Shaping a minibinder for an Ilumatobacter spore germination protein

An isoleucine on a helix, with an aspartate as its next neighbour, puts an oily patch amid the acidic side chains of this binding site. The target is a spore germination protein from Ilumatobacter sp., possibly a single domain of it, and the binder is a 73-residue minibinder. All structures and outcomes here are computed predictions, and none comes from experiment.

Target sequence: MKVYFLRDERLAISHRMVAAPAVLRGALDALFAGPTDVEAAAGLHTQIPDGTELRSVNLVDGTATIDVTSELERGGGSMSMLARLSEIVFTATQFDNVDEVVFWLDGEPVQFFGGEGIVLDEPWARIDVDRDFTGDILIDSPVPGSTVTSPFVVTGEGDVFEGDFPLEITRDGERLGELINVFAGAYGDWRSFEVSVTVDAPPGPIELVALSGQGCTPDVEPNCKLYETIVPLVLAD

Starting binder: SEEEEKEVEKEIDELLDKLEELGVKLKRVHPRVYHLYDTVFKELSLKDKKRIRRVLARYVEKEEKKKEEEEKK

Structure prediction before any mutation:
């Protein structure tokens, strides 16, 4: 099961083992428990306040009503508030039967969230999460801080300008080997990808880097944003 | 209702006009909303149209605040 934490102010995926049949509850409980020490050392964090607990979850016709303790609303500015909602929305909607989330605090429906009053009077789906939290490419595996051996498989989802993106391995800011062209989704249709990566280098730290927005210019596309998804890894023999 | 749906659609068009005035290319900043608007908008439920309105309004607010800060000099 996926858990959507944050790394460098963007959603970052890690995994937990969650027993059926309560997979939605289990994933949310794991999210609220926060990153492990290993994950934190790899830069994973959460904007969900410490002490936030899941009170209940009820799924009806694709809408998950998620009732949490009021700690969820405490602390941070509007970006922190949006980030913690994004972690919950993505973690909940990973399941095919969950399309959207309704938030309750301490058994009461929420219309306004946080001190600045983020409007939550309608259910939230993934489309409600700002692109700056997702970027164009989400890496599912390997997770940040993982040890990998060559070859290893990279999985994820992407929605990139021309339907493909370059993937590379770097060490100390220098590319190791050739760019790998990866096919993903385009035009708002996120699609899964799976690619095998071979690295011929001594053991030690590496970075998996997925690049989006290449070929984007101000004269053609004036809101051109170059999204980079970076997963720190340890290469082993 | 049909009357509520037409009001929501009008508001979406106004928000899109504002984004254009702000120099924001929706295709780049929110490809999913752009795709839905460009291809299947008339077929979307009122619920989905309200969601699109909410997303567009958030982008307009974000960009208006950004522009205001750039013009403080």
């Amino acid at each position: 099961m996926k858990v959507y934490f944050l790394r460098d102010e963007r959603l970052a995926i890690s995994h937990r083992m969650v027993a059926a049949p309560a997979v939605l509850r289990g994933a949310l409980d794991a999210l609220f428990a926060g990153p492990t020490d290993v994950e934190a050392a790899a830069g994973l964090h959460t904007q969900i306040p410490d002490g936030t607990e899941l009170r209940s979850v009820n799924l009806v016709d694709g809408t998950a009503t998620i009732d949490v303790t009021s700690e969820l609303e405490r602390g941070g500015g509007s970006m922190s508030m949006l980030a913690r909602l994004s972690e919950i929305v993505f973690t909940a909607t990973q399941f095919d039967n969950v399309d959207e989330v309704v938030f309750w605090l301490d058994g009461e429906p929420v219309q306004f969230f946080g001190g600045e009053g983020i409007v939550l009077d309608e259910p939230w789906a993934r489309i409600d999460v700002d692109r700056d939290f997702t970027g164009d490419i989400l890496i599912d595996s390997p997770v940040p801080g993982s040890t990998v051996t060559s070859p290893f498989v990279v999985t994820g989802e992407g929605d990139v300008f021309e339907g493909d993106f370059p993937l590379e391995i770097t060490r100390d800011g220098e590319r190791l080997g050739e760019l790998i062209n990866v096919f993903a989704g385009a035009y708002g249709d996120w699609r899964s990808f799976e690619v095998s990566v071979t690295v011929d280098a001594p053991p030690g730290p590496i970075e998996l880097v997925a690049l989006s927005g290449q070929g984007c210019t101000p004269d053609v596309e004036p809101n051109c944003k170059l999204y980079e998804t970076i997963v720190p890894l340890v290469l082993a023999d | 209702s049909e009357e509520e749906e037409k009001e929501v659609e009008k508001e979406i068009d106004e928000l899109l006009d504002k984004l254009e005035e702000l120099g924001v290319k929706l295709k780049r900043v929110h490809p999913r909303v752009y795709h839905l608007y460009d291809t299947v908008f008339k077929e979307l439920s009122l619920k989905d149209k309200k969601r699109i309105r909410r997303v567009l309004a958030r982008y307009v607010e974000k960009e208006e605040k950004k522009k205001e800060e750039e013009e403080k000099k």

At the start, binder H30, R32 and V33 gather around that isoleucine, target I127. The binder's third helix offers positive side chains to target E100, D128 and D130, while a binder loop lies along target E221, P222 and N223. Each round changes the running best, initially this starting design, and is compared with it.

Problem 1. What follows from H30->F in the binder's loop and R51->L in its third helix?

Solution. The pair is predicted to weaken binding, and no reliable pose emerges. Leucine cannot reproduce the salt bridges from binder R51 to target E100 and D128. That is a plausible cost, though replacing H30, which hydrogen-bonds to the backbone of target I127, may also matter.

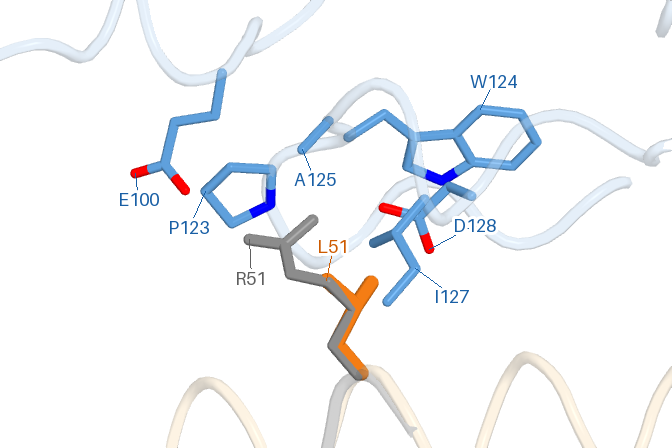
R51->L is laid onto the earlier pose near target E100, I127 and D128, with the old side chain gray, the new one orange and target residues blue. The close-ups each come from a single predicted structure, whose polar contacts are dashed; the text counts only contacts that most of the models share.

Problem 2. How does the binder fare with V24->H in the loop and K62->R in the third helix?

Solution. It is a poorer predicted binder, with an uncertain placement. Binder V24 only grazes target N223, and K62 forms a salt bridge with target D130. Arginine keeps that charge, so the contacts offer no clear explanation.

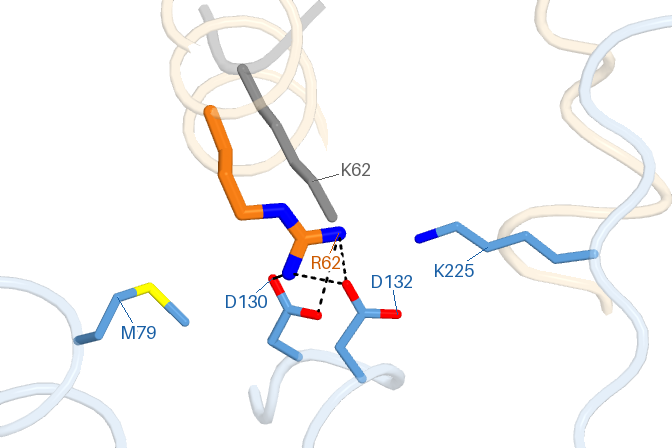
K62->R is shown near target D130 and D132.

Problem 3. What do V33->M and H35->N do in the second helix?

Solution. The modelled interface deteriorates, leaving no dependable pose. Binder V33 rests against target I127, and H35 against target Y187. A longer chain at the first position or a missing ring at the second could spoil the fit.

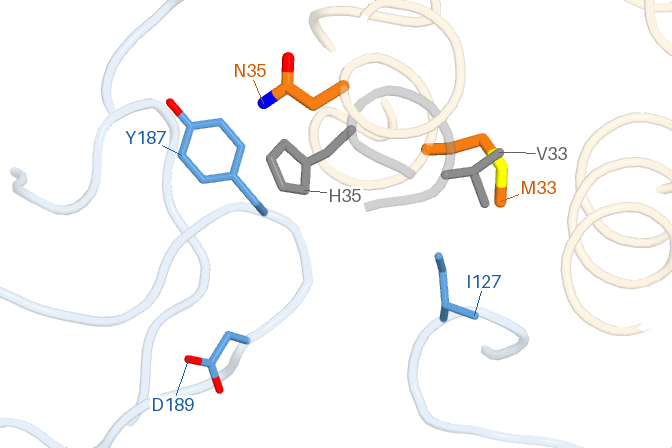
V33->M and H35->N appear with target I127, Y187 and D189.

Problem 4. What is the effect of R28->N in the loop with Y59->V in the third helix?

Solution. The changes are predicted to strengthen binding, and both enter the running best. Binder position 28 gives up its salt bridge to target E221, which binder K25 takes over. N28 keeps contact with target C216 and N223, adds C224, and makes hydrogen bonds to R131 and the P222 backbone. Binder V59 has no lasting contact, whereas tyrosine brushed target D130 and R131. The loop seems the likelier source of the gain, but neither change is tested alone.

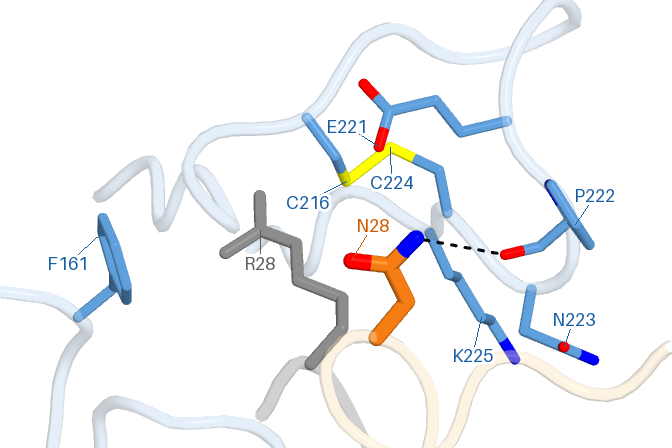
R28->N is shown among target C216, E221, P222, N223 and C224.

Problem 5. What happens with R32->A in the second helix and R58->H in the third?

Solution. Predicted binding weakens. Binder R32 lies against target I127 and G188 and forms salt bridges with D136 and D159, while alanine hardly reaches that surface. Binder H58 trades the arginine's contacts with target W124 and D128 for a hydrogen bond to D130. Lost contact at position 32 may be responsible, though the pairing leaves this open.

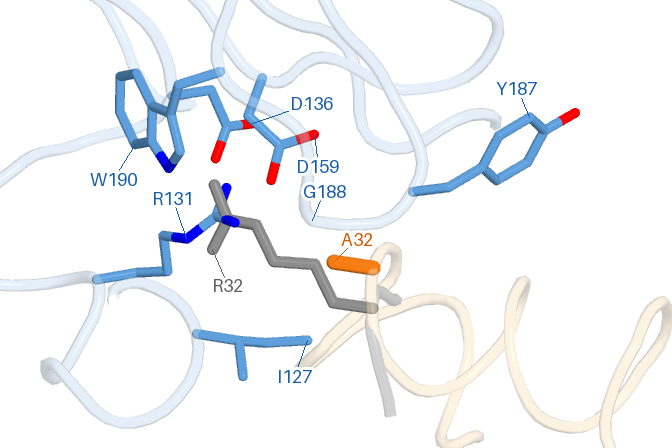
R32->A appears beside target I127, R131, D136 and D159.

Problem 6. How does the loop change K25->P perform alone?

Solution. It gives a poorer predicted binder. Proline sits against target P222 and N223 but loses the lysine's salt bridge to E221 and backbone hydrogen bond to N223. With no charge and a constrained backbone, it probably cannot replace those polar links.

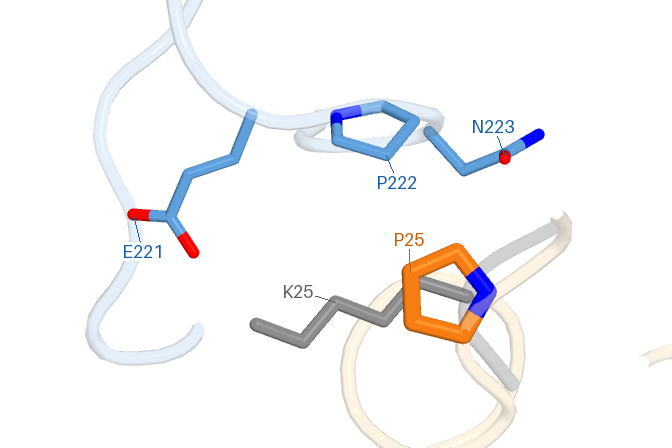
K25->P is shown with target E221, P222 and N223.

Problem 7. What comes of N28->R in the loop together with R54->K in the third helix?

Solution. The modelled interface deteriorates sharply, and the binder cannot be placed with confidence. Binder N28 had fitted closely against target P222 through C224, while R54 linked target D128 and the P123 backbone. Lysine keeps the charge but lacks arginine's broad hydrogen-bonding group, so either change could contribute.

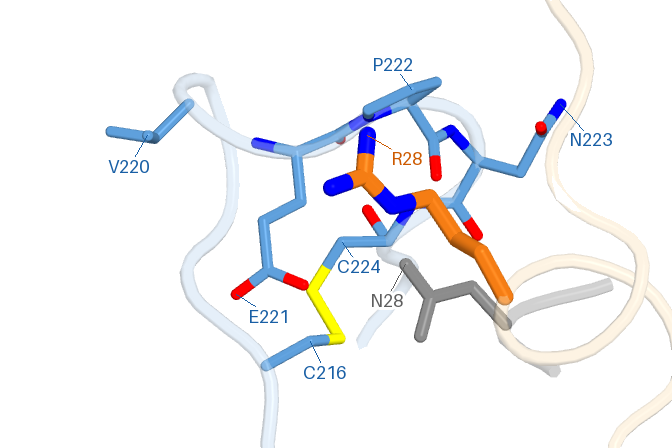
N28->R is laid onto the earlier pose near target C216, E221 and N223.

Problem 8. How do R58->H and V59->Y, neighbours in the third helix, affect the design?

Solution. The result is a better predicted binder and becomes the running best. Binder position 58 leaves target W124 and D128 to touch and hydrogen-bond with D130. The restored Y59 also leans on target D130 and bonds to the R131 backbone, while binder H30 regains its bond to the backbone of target I127. The two polar rings appear to suit this edge together.

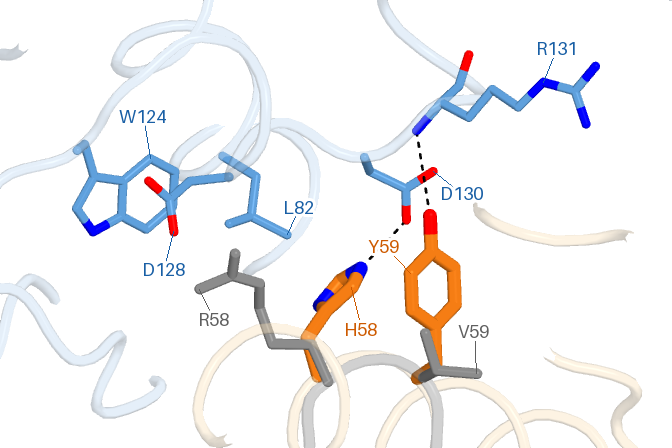
R58->H and V59->Y appear with target W124, D128, D130 and R131.

Problem 9. What does R32->P do by itself, early in the second helix?

Solution. The modelled interface improves, and proline is carried forward. The salt bridges to target D136 and D159 disappear, but so does a positive charge close to target R131. Proline nestles against target I127, R131, Y187 and G188. It is often comfortable in a helix's first turn, and it probably relieves repulsion while keeping the contact that alanine lacked in round 5.

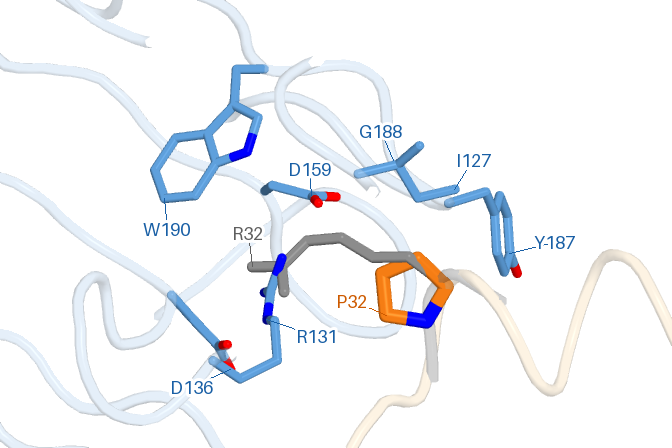
R32->P is shown among target I127, R131, Y187 and G188.

Problem 10. What follows from N28->D in the loop and Y59->H in the third helix?

Solution. They are predicted to weaken binding greatly. Binder D28 loses the hydrogen bond to target P222 and only skims that loop, while H59 loses the bond to target R131 and scarcely meets D130. Binder K25 and V29 also lose links to target N223. A negative charge near target E221 may unsettle the loop, though the smaller ring at position 59 could share the blame.

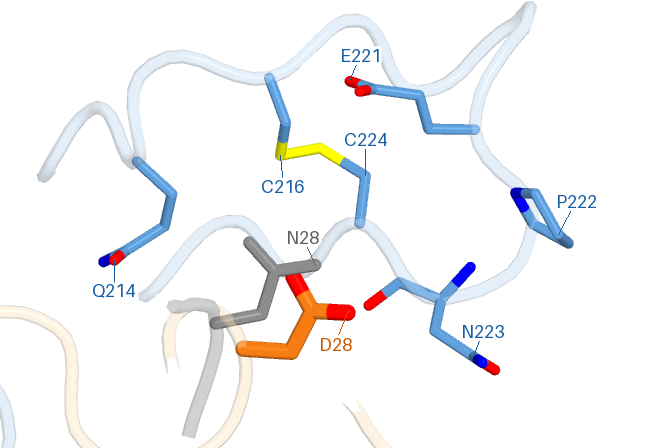
N28->D appears near target C216, E221, P222 and N223.

Problem 11. How does the design respond to K47->E and R54->Q in the third helix?

Solution. It becomes a far poorer predicted binder, with no trustworthy pose. Binder K47 had paired with target E100, and R54 with target D128. Reversing one charge and removing the other likely undermines the match to this acidic surface.

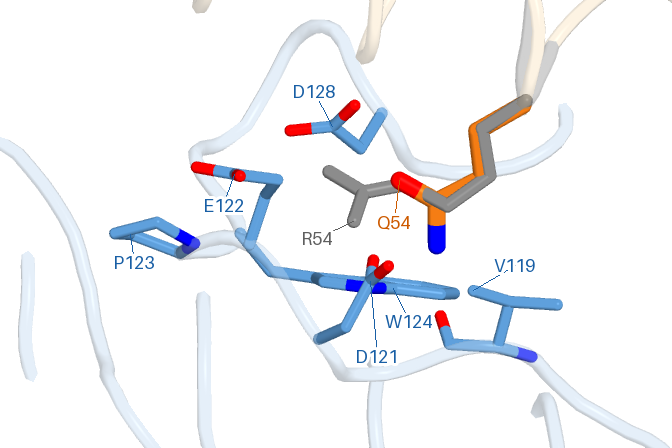
R54->Q is laid onto the earlier pose beside target E122, P123 and D128.

Problem 12. What happens when K25->P in the loop accompanies H58->R in the third helix?

Solution. Predicted binding falls steeply. Binder P25 has no stable target contact, losing the lysine's links to E221, P222 and N223. Binder R58 returns to target W124 and D128 at the expense of D130, and binder H30 loses contacts with target I127 and V129. Round 6 makes proline a suspect, but does not account for the size of this loss.

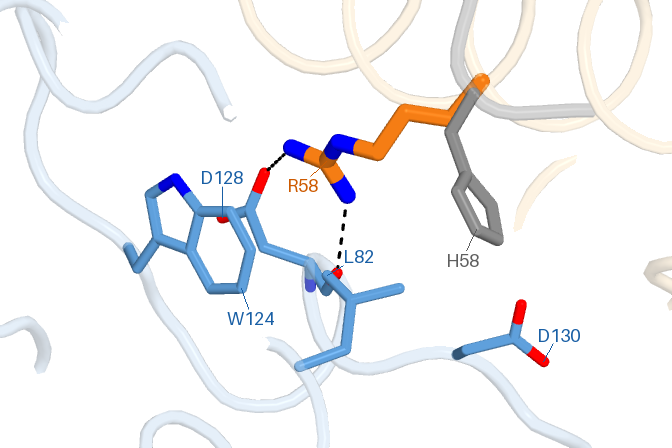
H58->R is shown with target L82, W124, D128 and D130.

Problem 13. What is the effect of G23->N in the loop with K50->R in the third helix?

Solution. The pair is predicted to strengthen binding and joins the running best. Binder N23 settles against target P222, which glycine only brushed, while R50 loses the lysine's salt bridge to target E122. Elsewhere, binder N28 gains a backbone hydrogen bond to target Y227, and binder H35 and L36 reach target F161 and Y187, respectively. These scattered gains may outweigh the losses, though neither change can be credited separately.

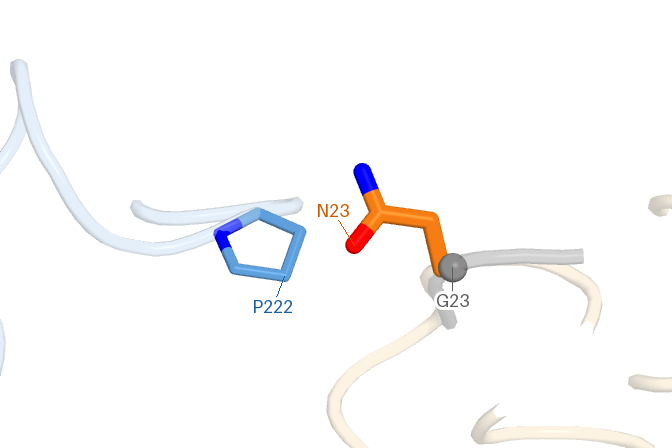
G23->N appears beside target P222.

Problem 14. What comes of N23->G in the loop and H35->M in the second helix?

Solution. The modelled interface deteriorates. Methionine keeps the histidine's partners, target F161 and Y187, but glycine makes little contact with target P222, and binder N28 loses its bond to target Y227. A looser loop is one possible reason, and the loss of a ring between aromatic partners is another.

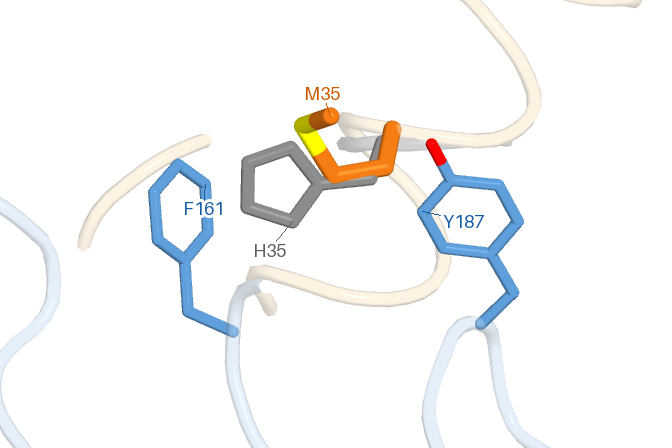
H35->M is shown with target F161 and Y187.

Problem 15. How does the binder fare with P32->D in the second helix and V55->M in the third?

Solution. It is a much poorer predicted binder, and its pose is unresolved. Aspartate would put a charge where proline meets target I127 and Y187, which may be costly despite nearby R131. Binder V55 only lightly meets target I127 and D128, and the longer methionine might crowd them.

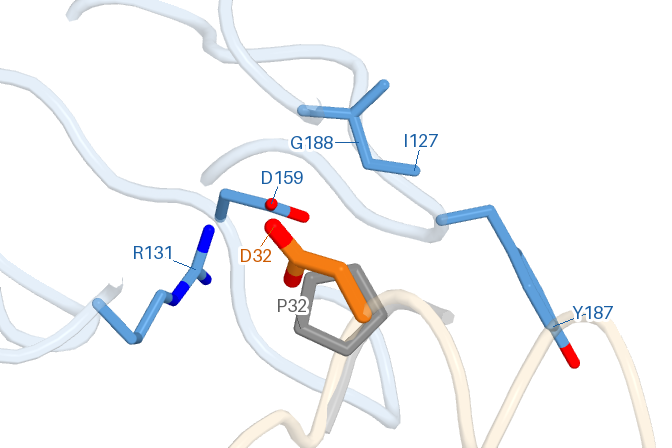
P32->D is laid onto the earlier pose among target I127, R131, D159 and Y187.

Problem 16. What do R51->T and R54->H do in the third helix?

Solution. Together they are predicted to weaken binding. Binder T51 loses the salt bridges to target E100 and D128 and most contact with I127. Binder H54 touches target W124 and hydrogen-bonds to D128, but makes no salt bridge. Both lose their bonds to the backbone of target P123, suggesting that arginine's reach and charge matter here.

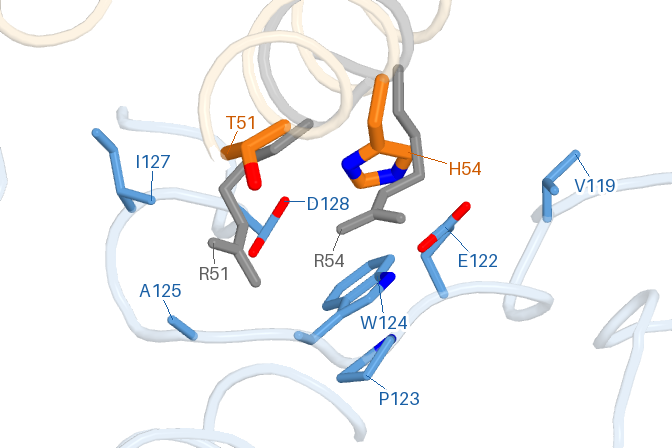
R51->T and R54->H appear with target P123, W124, I127 and D128.

The overall best is the design from round 13, a far better predicted binder than the start, with a confidently modelled interface. It carries G23->N, R28->N, R32->P, K50->R and R58->H, and position 59 is back to tyrosine.

Final binder: SEEEEKEVEKEIDELLDKLEELNVKLKNVHPPVYHLYDTVFKELSLKDKRRIRRVLAHYVEKEEKKKEEEEKK

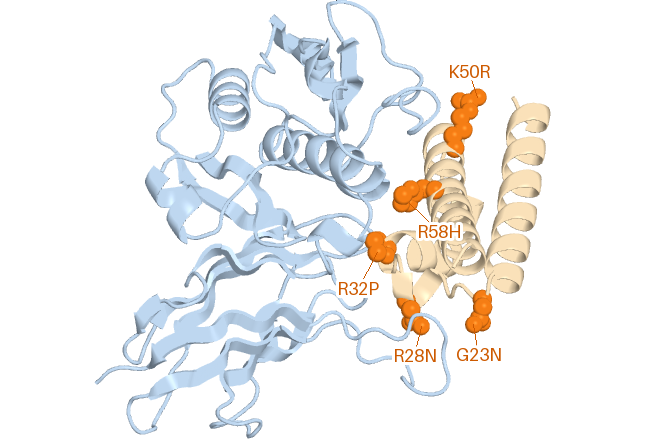
The whole final complex shows the target in pale blue, the binder in pale orange and the side chains that differ from the start as orange spheres.

The predictions favor a binder that matches three surfaces. Along the target loop around N223, they favor neutral polar asparagines at binder positions 23 and 28, with K25 reaching target E221. Around target I127, F161 and Y187, they favor compact nonpolar P32 and V33 on the binder, supported by H30, H35 and L36. Along the acidic face, they favor positive binder K47, R51 and R54 opposite target E100 and D128, then the polar rings of H58 and Y59 at target D130, with binder K62 alongside.

The predictions argue against proline at binder position 25, acidic side chains at 28, 32 or 47, and shorter replacements for the arginines at 51 and 54. Only the two proline changes, unfavorable at 25 and favorable at 32, are tested alone, so the other preferences are inferences from paired changes and modelled contacts.